The target is the molybdopterin synthase sulfur carrier subunit from Alphaproteobacteria: MSSIKDKKIRLRYFAWIRERIGYDHEDLSVPETVQTVHELLNYLAHLGENYACALSSSETIYIALNQEQVGYDHAIKDNDEIAIFPPMTGG

The starting design is a helical minibinder of 92 residues: SDAELAALLARIHAELLSMGERFRALRDAGPDADVEAARAVLRDVEALIRETIERVGPHAVDPDAEEHYGFILSLMKRLRRRLREMIRRLGQ

Folding the sequences together gives this model.
């Protein structure tokens, strides 16, 4: 019997990321093997074309984990709230 | 200009990430954290909040931009609150 456990993650999307994905939030179960922000972004990018288009350039995407901006090596845990947002643009 | 605003926003995001990393390092040091370093980060966060309100706020003119701006500002304000709490504890 596999002992793989899913994590429940609460996601929020902003600006053009929201527009490309098609909604502004979702609850998602991800495999326990997804342990960092970088791995989460890769996992999300493979869920569908809308995610791939939104998340293909991770260098221009910022992450807040539980309302704290974090880098891509940061660990994610069950029940984390993760905001994915681009740089604000003017005009 | 649009290029100047983009450069400003890129710097603001970089500074917020850096301040968060500085906060986390102080938090991880626990009771041994350097309180003067914490005060320096707090001053930097407070300055960043003022700059963001003054220079970015006027550009948040539609509902999506307002929501995005409000979220960024909330990250800064949360960091400010956590630093104030840390400094209070270290001063005890």
């Amino acid at each position: 019997m596999s002992s793989i456990k899913d994590k429940k993650i609460r996601l929020r999307y902003f600006a053009w990321i929201r527009e490309r994905i098609g909604y502004d939030h979702e609850d998602l179960s991800v495999p326990e093997t997804v342990q960092t922000v970088h791995e989460l972004l890769n996992y999300l990018a493979h869920l569908g074309e809308n995610y791939a288009c939104a998340l293909s350039s991770s260098e221009t995407i910022y992450i807040a984990l539980n309302q704290e901006q974090v880098g891509y090596d940061h660990a994610i845990k069950d029940n984390d709230e993760i905001a994915i947002f681009p740089p604000m643009t003017g005009g | 200009s649009d290029a100047e605003l983009a450069a400003l926003l890129a710097r603001i995001h970089a500074e917020l990430l850096s301040m968060g990393e500085r906060f986390r390092a102080l938090r991880d040091a626990g009771p041994d954290a350097d309180v003067e370093a914490a005060r320096a980060v707090l001053r930097d966060v407070e300055a960043l909040i003022r700059e963001t309100i003054e220079r970015v706020g006027p550009h948040a003119v539609d509902p999506d931009a307002e929501e995005h701006y409000g979220f960024i500002l909330s990250l800064m304000k949360r960091l400010r609150r956590r630093l104030r709490e840390m400094i209070r504890r270290l001063g005890q």

The site centres on a largely hydrophobic strand surface formed by target Phe14, Tyr62, Ala64, Ala83 and Phe85. Around it lie the target's helical Arg18 and Glu19, a mostly polar loop containing Gln67, Glu68, Gln69 and Val70, and the tail from Pro86 onward. All structures and outcomes described here are computational predictions, not experimental measurements. Each step mutates the reference, meaning the best binder so far, and is compared with it.

## Step 1: Val41

Threonine goes in place of Val41, a helix 2 residue with no lasting target contact. No appreciable change is expected, and the start remains the reference. Threonine also stays clear of the target, which probably explains the tolerance.

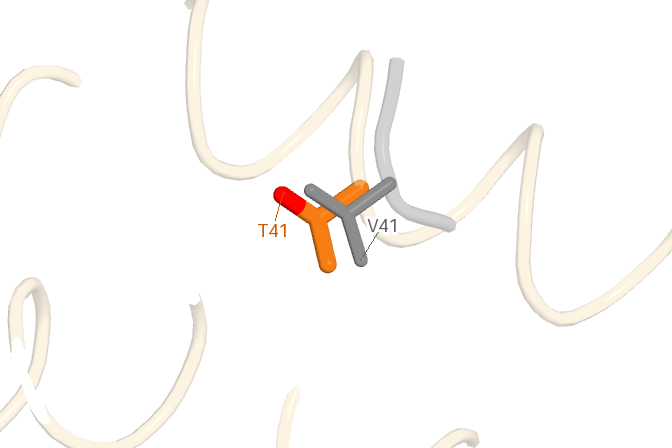
Threonine in place of Val41, with old side chains gray, new ones orange and target residues blue, though none is near enough to draw here. Each close-up shows one of several predicted models, with close polar atoms joined by dashes; the text counts only contacts that most of the models share.

## Step 2: Leu16, Phe23 and Leu75

This step puts methionine in place of Leu16 and leucine in place of Phe23 on helix 1, with valine in place of Leu75 on helix 3. Leu16 rests on target Gln69, Phe23 grazes target Glu68, and Leu75 covers target Ala64, Gln67 and Phe85.

The combination is expected to hurt and is dropped. Positions 16 and 23 keep their contacts, but valine reaches only target Gln67, and binder His68 loses its hold on target Pro86. Poorer coverage of the hydrophobic surface is a plausible cause, although no mutation is isolated.

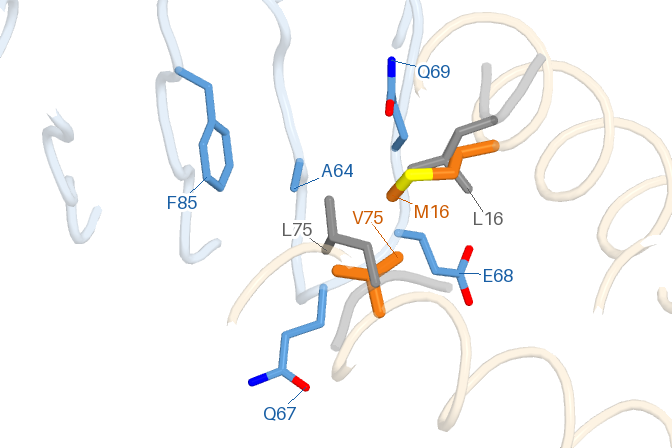
Valine in place of Leu75 and methionine in place of Leu16, with target Ala64, Gln67, Gln69 and Phe85.

## Step 3: Asp64

Asparagine goes in place of Asp64 on helix 3, which forms a salt bridge with target Arg18 but sits near target Glu19. The expected effect is neutral, so aspartate stays. Asparagine only brushes both residues; losing an attraction and a repulsion together may balance out.

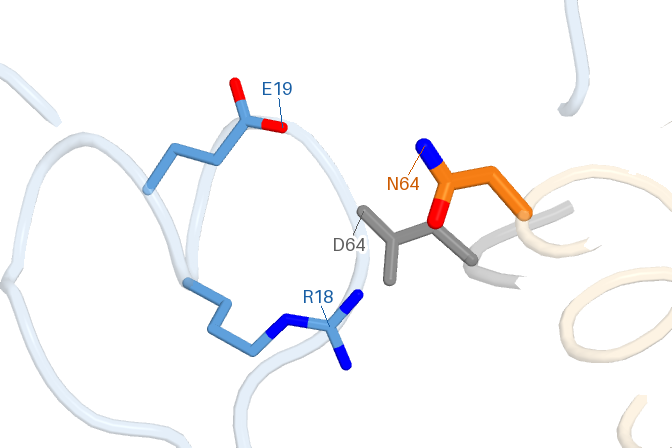
Asparagine in place of Asp64, beside target Arg18 and Glu19.

## Step 4: Arg24

Helix 1 receives alanine in place of Arg24, which lies against target Glu68, pairs with its charge and hydrogen bonds to the backbone of target Gln69. This is expected to hurt, and arginine is retained. Alanine makes no stable contact, suggesting that the long, charged side chain helps secure the loop.

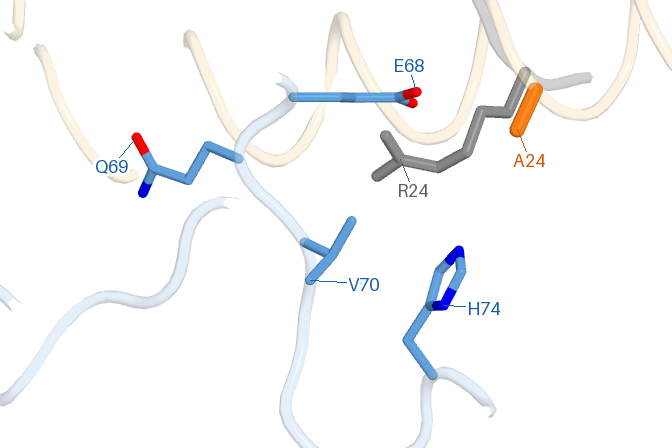
Alanine in place of Arg24, with target Glu68, Gln69 and Val70.

## Step 5: His13

Serine goes in place of His13, which packs from helix 1 against target Tyr62 and Phe85. Little difference is expected, and the reference stands. Serine keeps only target Tyr62, so reaching the phenylalanine from here appears dispensable.

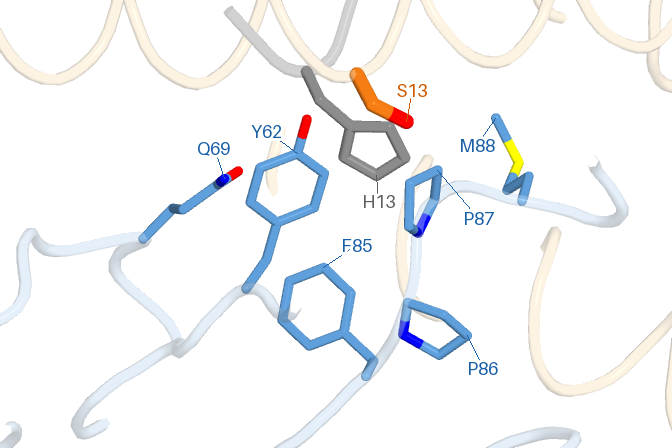
Serine in place of His13, near target Tyr62 and Phe85.

## Step 6: His13

With isoleucine in place of His13, the same contacts with target Tyr62 and Phe85 are at stake. The mutation is expected to hurt and is set aside. Isoleucine touches target Tyr62, and its backbone hydrogen bonds to target Gln69. Serine also loses the phenylalanine, without penalty, so the likelier problem is isoleucine's branched, nonpolar side chain.

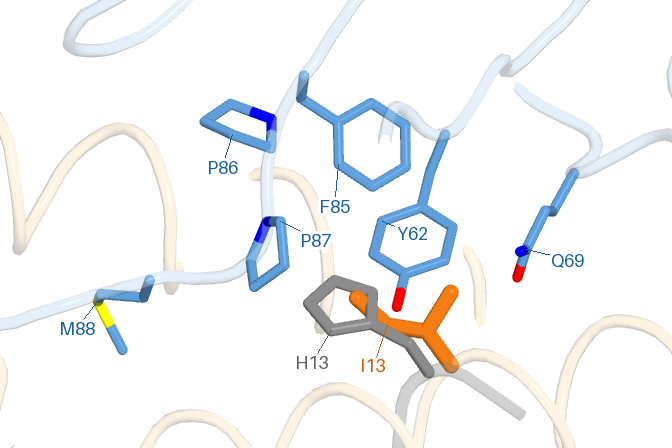
Isoleucine in place of His13, near target Tyr62, Gln69 and Phe85.

## Step 7: Leu17, Arg24 and Leu75

This variant has phenylalanine in place of Leu17, asparagine in place of Arg24 and valine in place of Leu75. Leu17, on helix 1, meets target Gln69 and Val70; Arg24 holds the same loop, and Leu75 covers target Ala64, Gln67 and Phe85.

Together they are expected to hurt greatly, and none is kept. The binder cannot be placed reliably, so its new contacts are unknown. Shortening positions 24 and 75 may weaken loop and strand contacts at once.

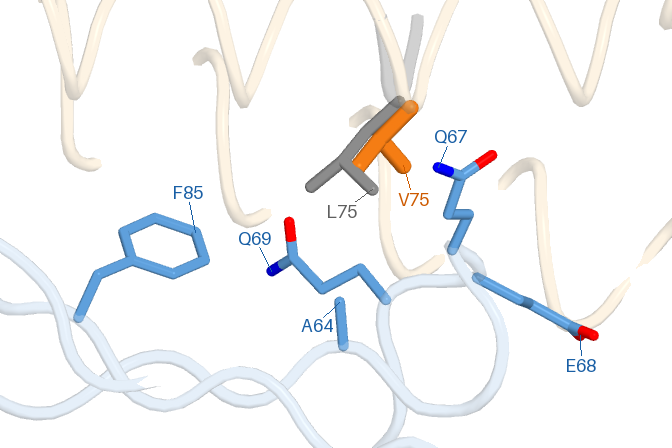
Valine in place of Leu75, with target Ala64, Gln67 and Phe85.

## Step 8: Arg78

Histidine goes in place of Arg78, a helix 3 residue leaning on target Gln67. The mutation is expected to help, and the variant becomes the reference. Histidine leans on the same glutamine, so the contacts do not explain the gain.

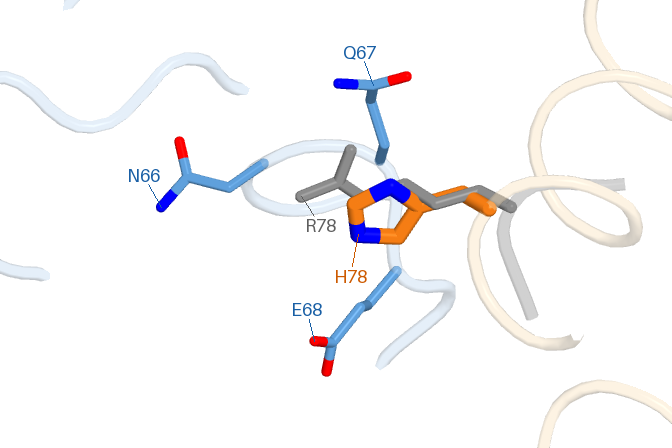
Histidine in place of Arg78, beside target Asn66, Gln67 and Glu68.

## Step 9: Leu5

Helix 1 takes isoleucine in place of Leu5, which in this reference only skims target Met88 and Thr89. Leucine stays, as the exchange is expected to hurt. Isoleucine meets target Gly90 and other tail contacts appear, but binder His13 loses a hydrogen bond to target Gln69. That loss, or isoleucine's lower helix propensity, may outweigh the added packing.

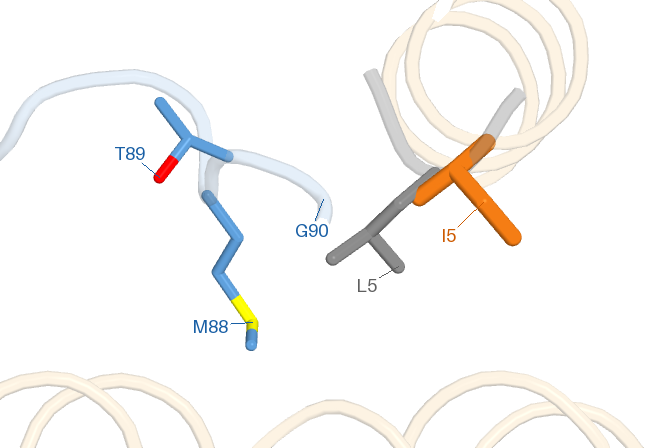
Isoleucine in place of Leu5, with target Met88, Thr89 and Gly90.

## Step 10: Met19, Asp62 and Ile72

The mutations are histidine in place of Met19 on helix 1, threonine in place of Asp62 in a loop, and valine in place of Ile72 on helix 3. Only Ile72 reaches the target, grazing its Met88.

The set is expected to help, and all three are carried forward. Valine packs against target Phe85 and Met88, while the other two remain off the interface. Binder Leu9 and His13 gain tail contacts, the latter giving up its hydrogen bond to target Gln69. A closer fit to the tail may contribute, but the credit cannot be divided.

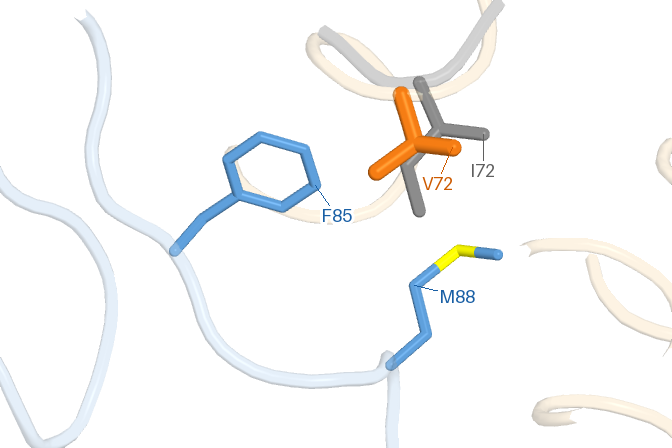
Valine in place of Ile72, with target Phe85 and Met88.

## Step 11: Val72

Threonine goes in place of Val72, which contacts target Phe85 and Met88. This is expected to hurt, so valine remains. Threonine holds neither residue, and the tail contacts just gained by binder Leu9 and His13 disappear. The two side chains are similar in shape, which points to the hydroxyl being unwelcome in nonpolar surroundings.

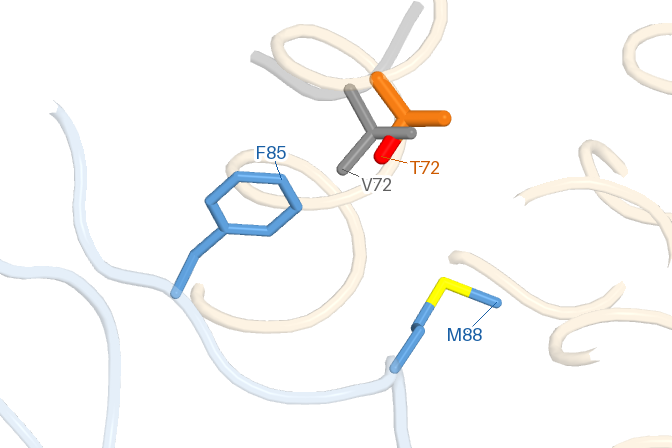
Threonine in place of Val72, with target Phe85 and Met88.

## Step 12: Leu5, Leu17 and Leu75

This step puts tyrosine in place of both Leu5 and Leu17, and glutamine in place of Leu75. The leucines touch, respectively, target Gly90; target Gln69 and Val70; and target Ala64, Gln67 and Phe85.

Expected to hurt severely, the set is discarded. Both tyrosines preserve the old contacts, with Tyr17 adding target Gly71, but glutamine retains only target Gln67. A polar group over the hydrophobic strands is a likely cost, though the bulkier tyrosines may share the blame.

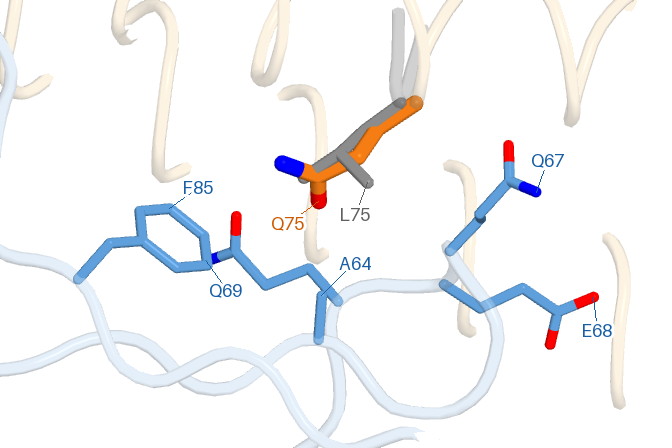
Glutamine in place of Leu75, with target Ala64, Gln67 and Phe85.

## Step 13: Leu16, Leu17 and Arg27

Helix 1 receives isoleucine in place of Leu16, lysine in place of Leu17 and histidine in place of Arg27. Both leucines rest on target Gln69, Leu17 also on target Val70, and Arg27 forms a salt bridge with target Glu68.

These mutations are expected to hurt greatly and are dropped. Isoleucine and lysine merely brush target Gln69, and the salt bridge is gone. The combined loosening along the loop probably accounts for the decline.

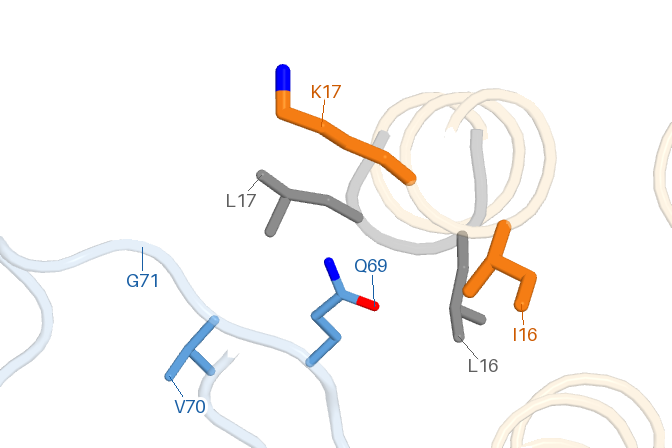
Lysine in place of Leu17 and isoleucine in place of Leu16, with target Gln69, Val70 and Gly71.

## Step 14: Val72

Leucine goes in place of Val72, the neighbour of target Phe85 and Met88. It is expected neither to help nor to hurt, and valine stays. Leucine loses the same contacts as threonine did, strengthening the inference that nonpolar character matters more here than those particular contacts.

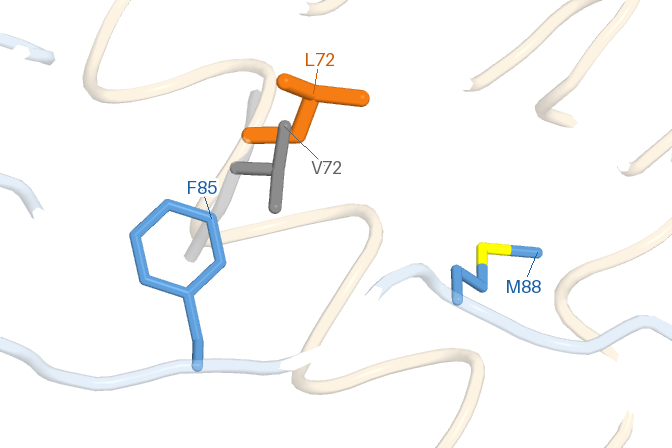
Leucine in place of Val72, with target Phe85 and Met88.

## Step 15: His68

Helix 3 takes tyrosine in place of His68, which touches target Pro86 and Met88 and hydrogen bonds to that proline's backbone. The mutation is expected to help greatly and enters the reference. Tyrosine gives up the hydrogen bond but spreads across target Phe85, Pro86, Pro87 and Met88, while binder His13 shifts from the tail to target Gln69. The larger ring probably covers this nonpolar stretch better.

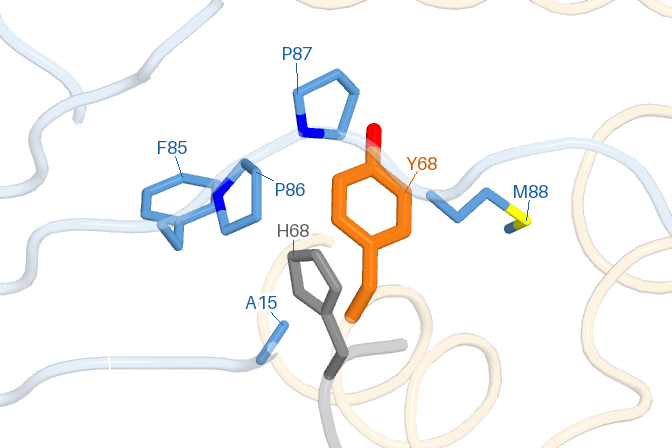
Tyrosine in place of His68, with target Phe85, Pro86, Pro87 and Met88.

## Step 16: His59, Tyr68 and Leu75

This variant carries tryptophan in place of His59 on helix 2, phenylalanine in place of Tyr68 and tyrosine in place of Leu75. His59 touches target Met88, Tyr68 spans target Phe85 to Met88, and Leu75 covers target Ala64, Gln67 and Phe85.

The trio is expected to hurt badly, leaving the reference unchanged. Tryptophan moves to target Gly90, while Phe68 and Tyr75 keep the old contacts and add target Tyr62 and Gln69, respectively. However, binder Asp64 loses its salt bridge, and binder His13 loses target Phe85 and a backbone hydrogen bond. Extra bulk may displace the binder, though no single cause is established.

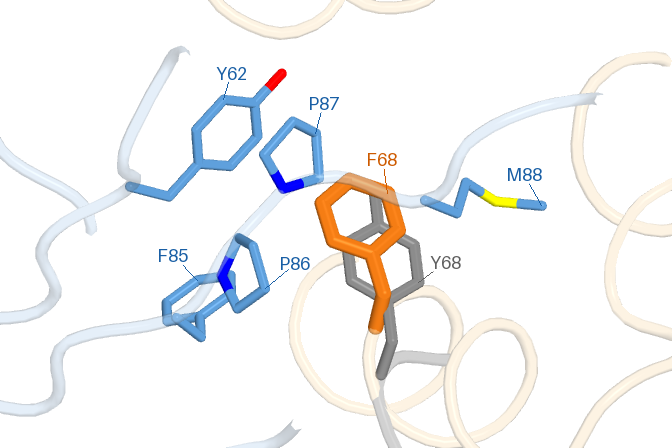
Phenylalanine in place of Tyr68, with target Tyr62 and Phe85 to Met88.

## Step 17: Ala60, Glu67 and Leu75

Valine goes in place of Ala60, lysine in place of Glu67 and aspartate in place of Leu75. Ala60, in a loop, grazes target Met88. Glu67, on helix 3, lies against target Phe14 and pairs with target Arg18, while Leu75 covers target Ala64, Gln67 and Phe85.

The set is expected to hurt severely and is not kept. No dependable model of the complex emerges. Lysine may repel target Arg18, and aspartate would be costly to bury against the hydrophobic strands.

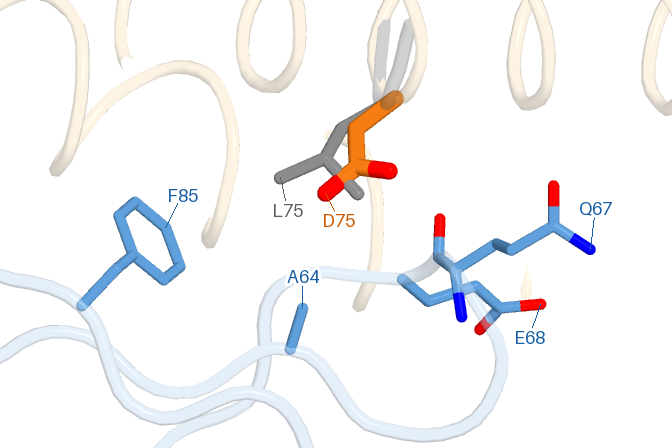
Aspartate in place of Leu75, overlaid on the reference's pose, with target Ala64, Gln67 and Phe85.

## Step 18: His78

Leucine goes in place of His78, which rests on target Gln67. Essentially no change is expected, so histidine stays. Leucine keeps that contact; elsewhere, binder Arg27 pairs with target Glu68 and binder Leu75 loses target Phe85. Histidine and leucine both lack arginine's length and permanent charge, which may be why they fare alike.

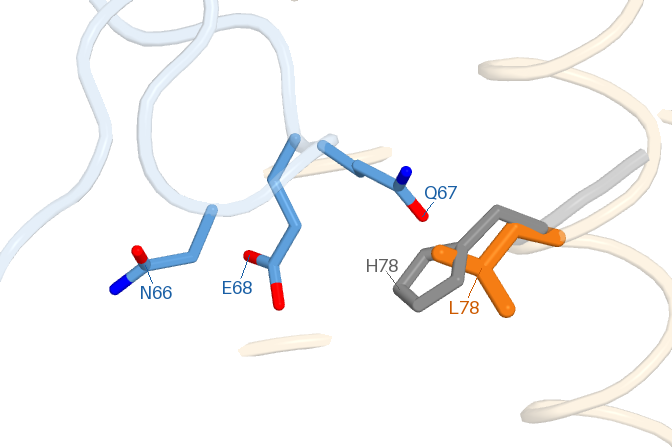
Leucine in place of His78, beside target Asn66, Gln67 and Glu68.

## Best design and target preferences

The best design comes from step 15 and is predicted to be far better than the start. It has histidine in place of both Met19 and Arg78, threonine in place of Asp62, tyrosine in place of His68 and valine in place of Ile72.

Its sequence is: SDAELAALLARIHAELLSHGERFRALRDAGPDADVEAARAVLRDVEALIRETIERVGPHAVTPDAEEYYGFVLSLMKHLRRRLREMIRRLGQ

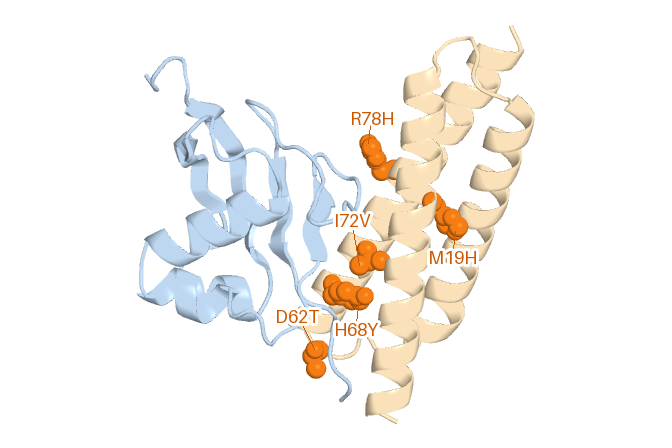
The final complex, with the target pale blue, the binder pale orange and side chains that differ from the start as orange spheres.

The predictions favor a hydrophobic face on binder helix 3, with Tyr68 along target Phe85 to Met88 and Leu75 over target Ala64 and Phe85. Between them, binder Phe71, never varied, covers target Phe14, Ala64, Ala83 and Phe85. Binder position 72 does best when nonpolar, even without a steady contact in the final model, and position 78 with histidine or leucine.

At the rim, the favored designs hold the target's polar loop through binder Leu16, Leu17 and Arg24. They match target Glu68 with binder Arg24 and Arg82, and target Arg18 with binder Glu67 and the more dispensable Asp64.

The predictions argue against truncating binder Arg24, isoleucine at position 5 or 13, and threonine at 72. Every variant that replaces binder Leu17, Glu67 or Leu75 also fares worse, though always alongside other mutations.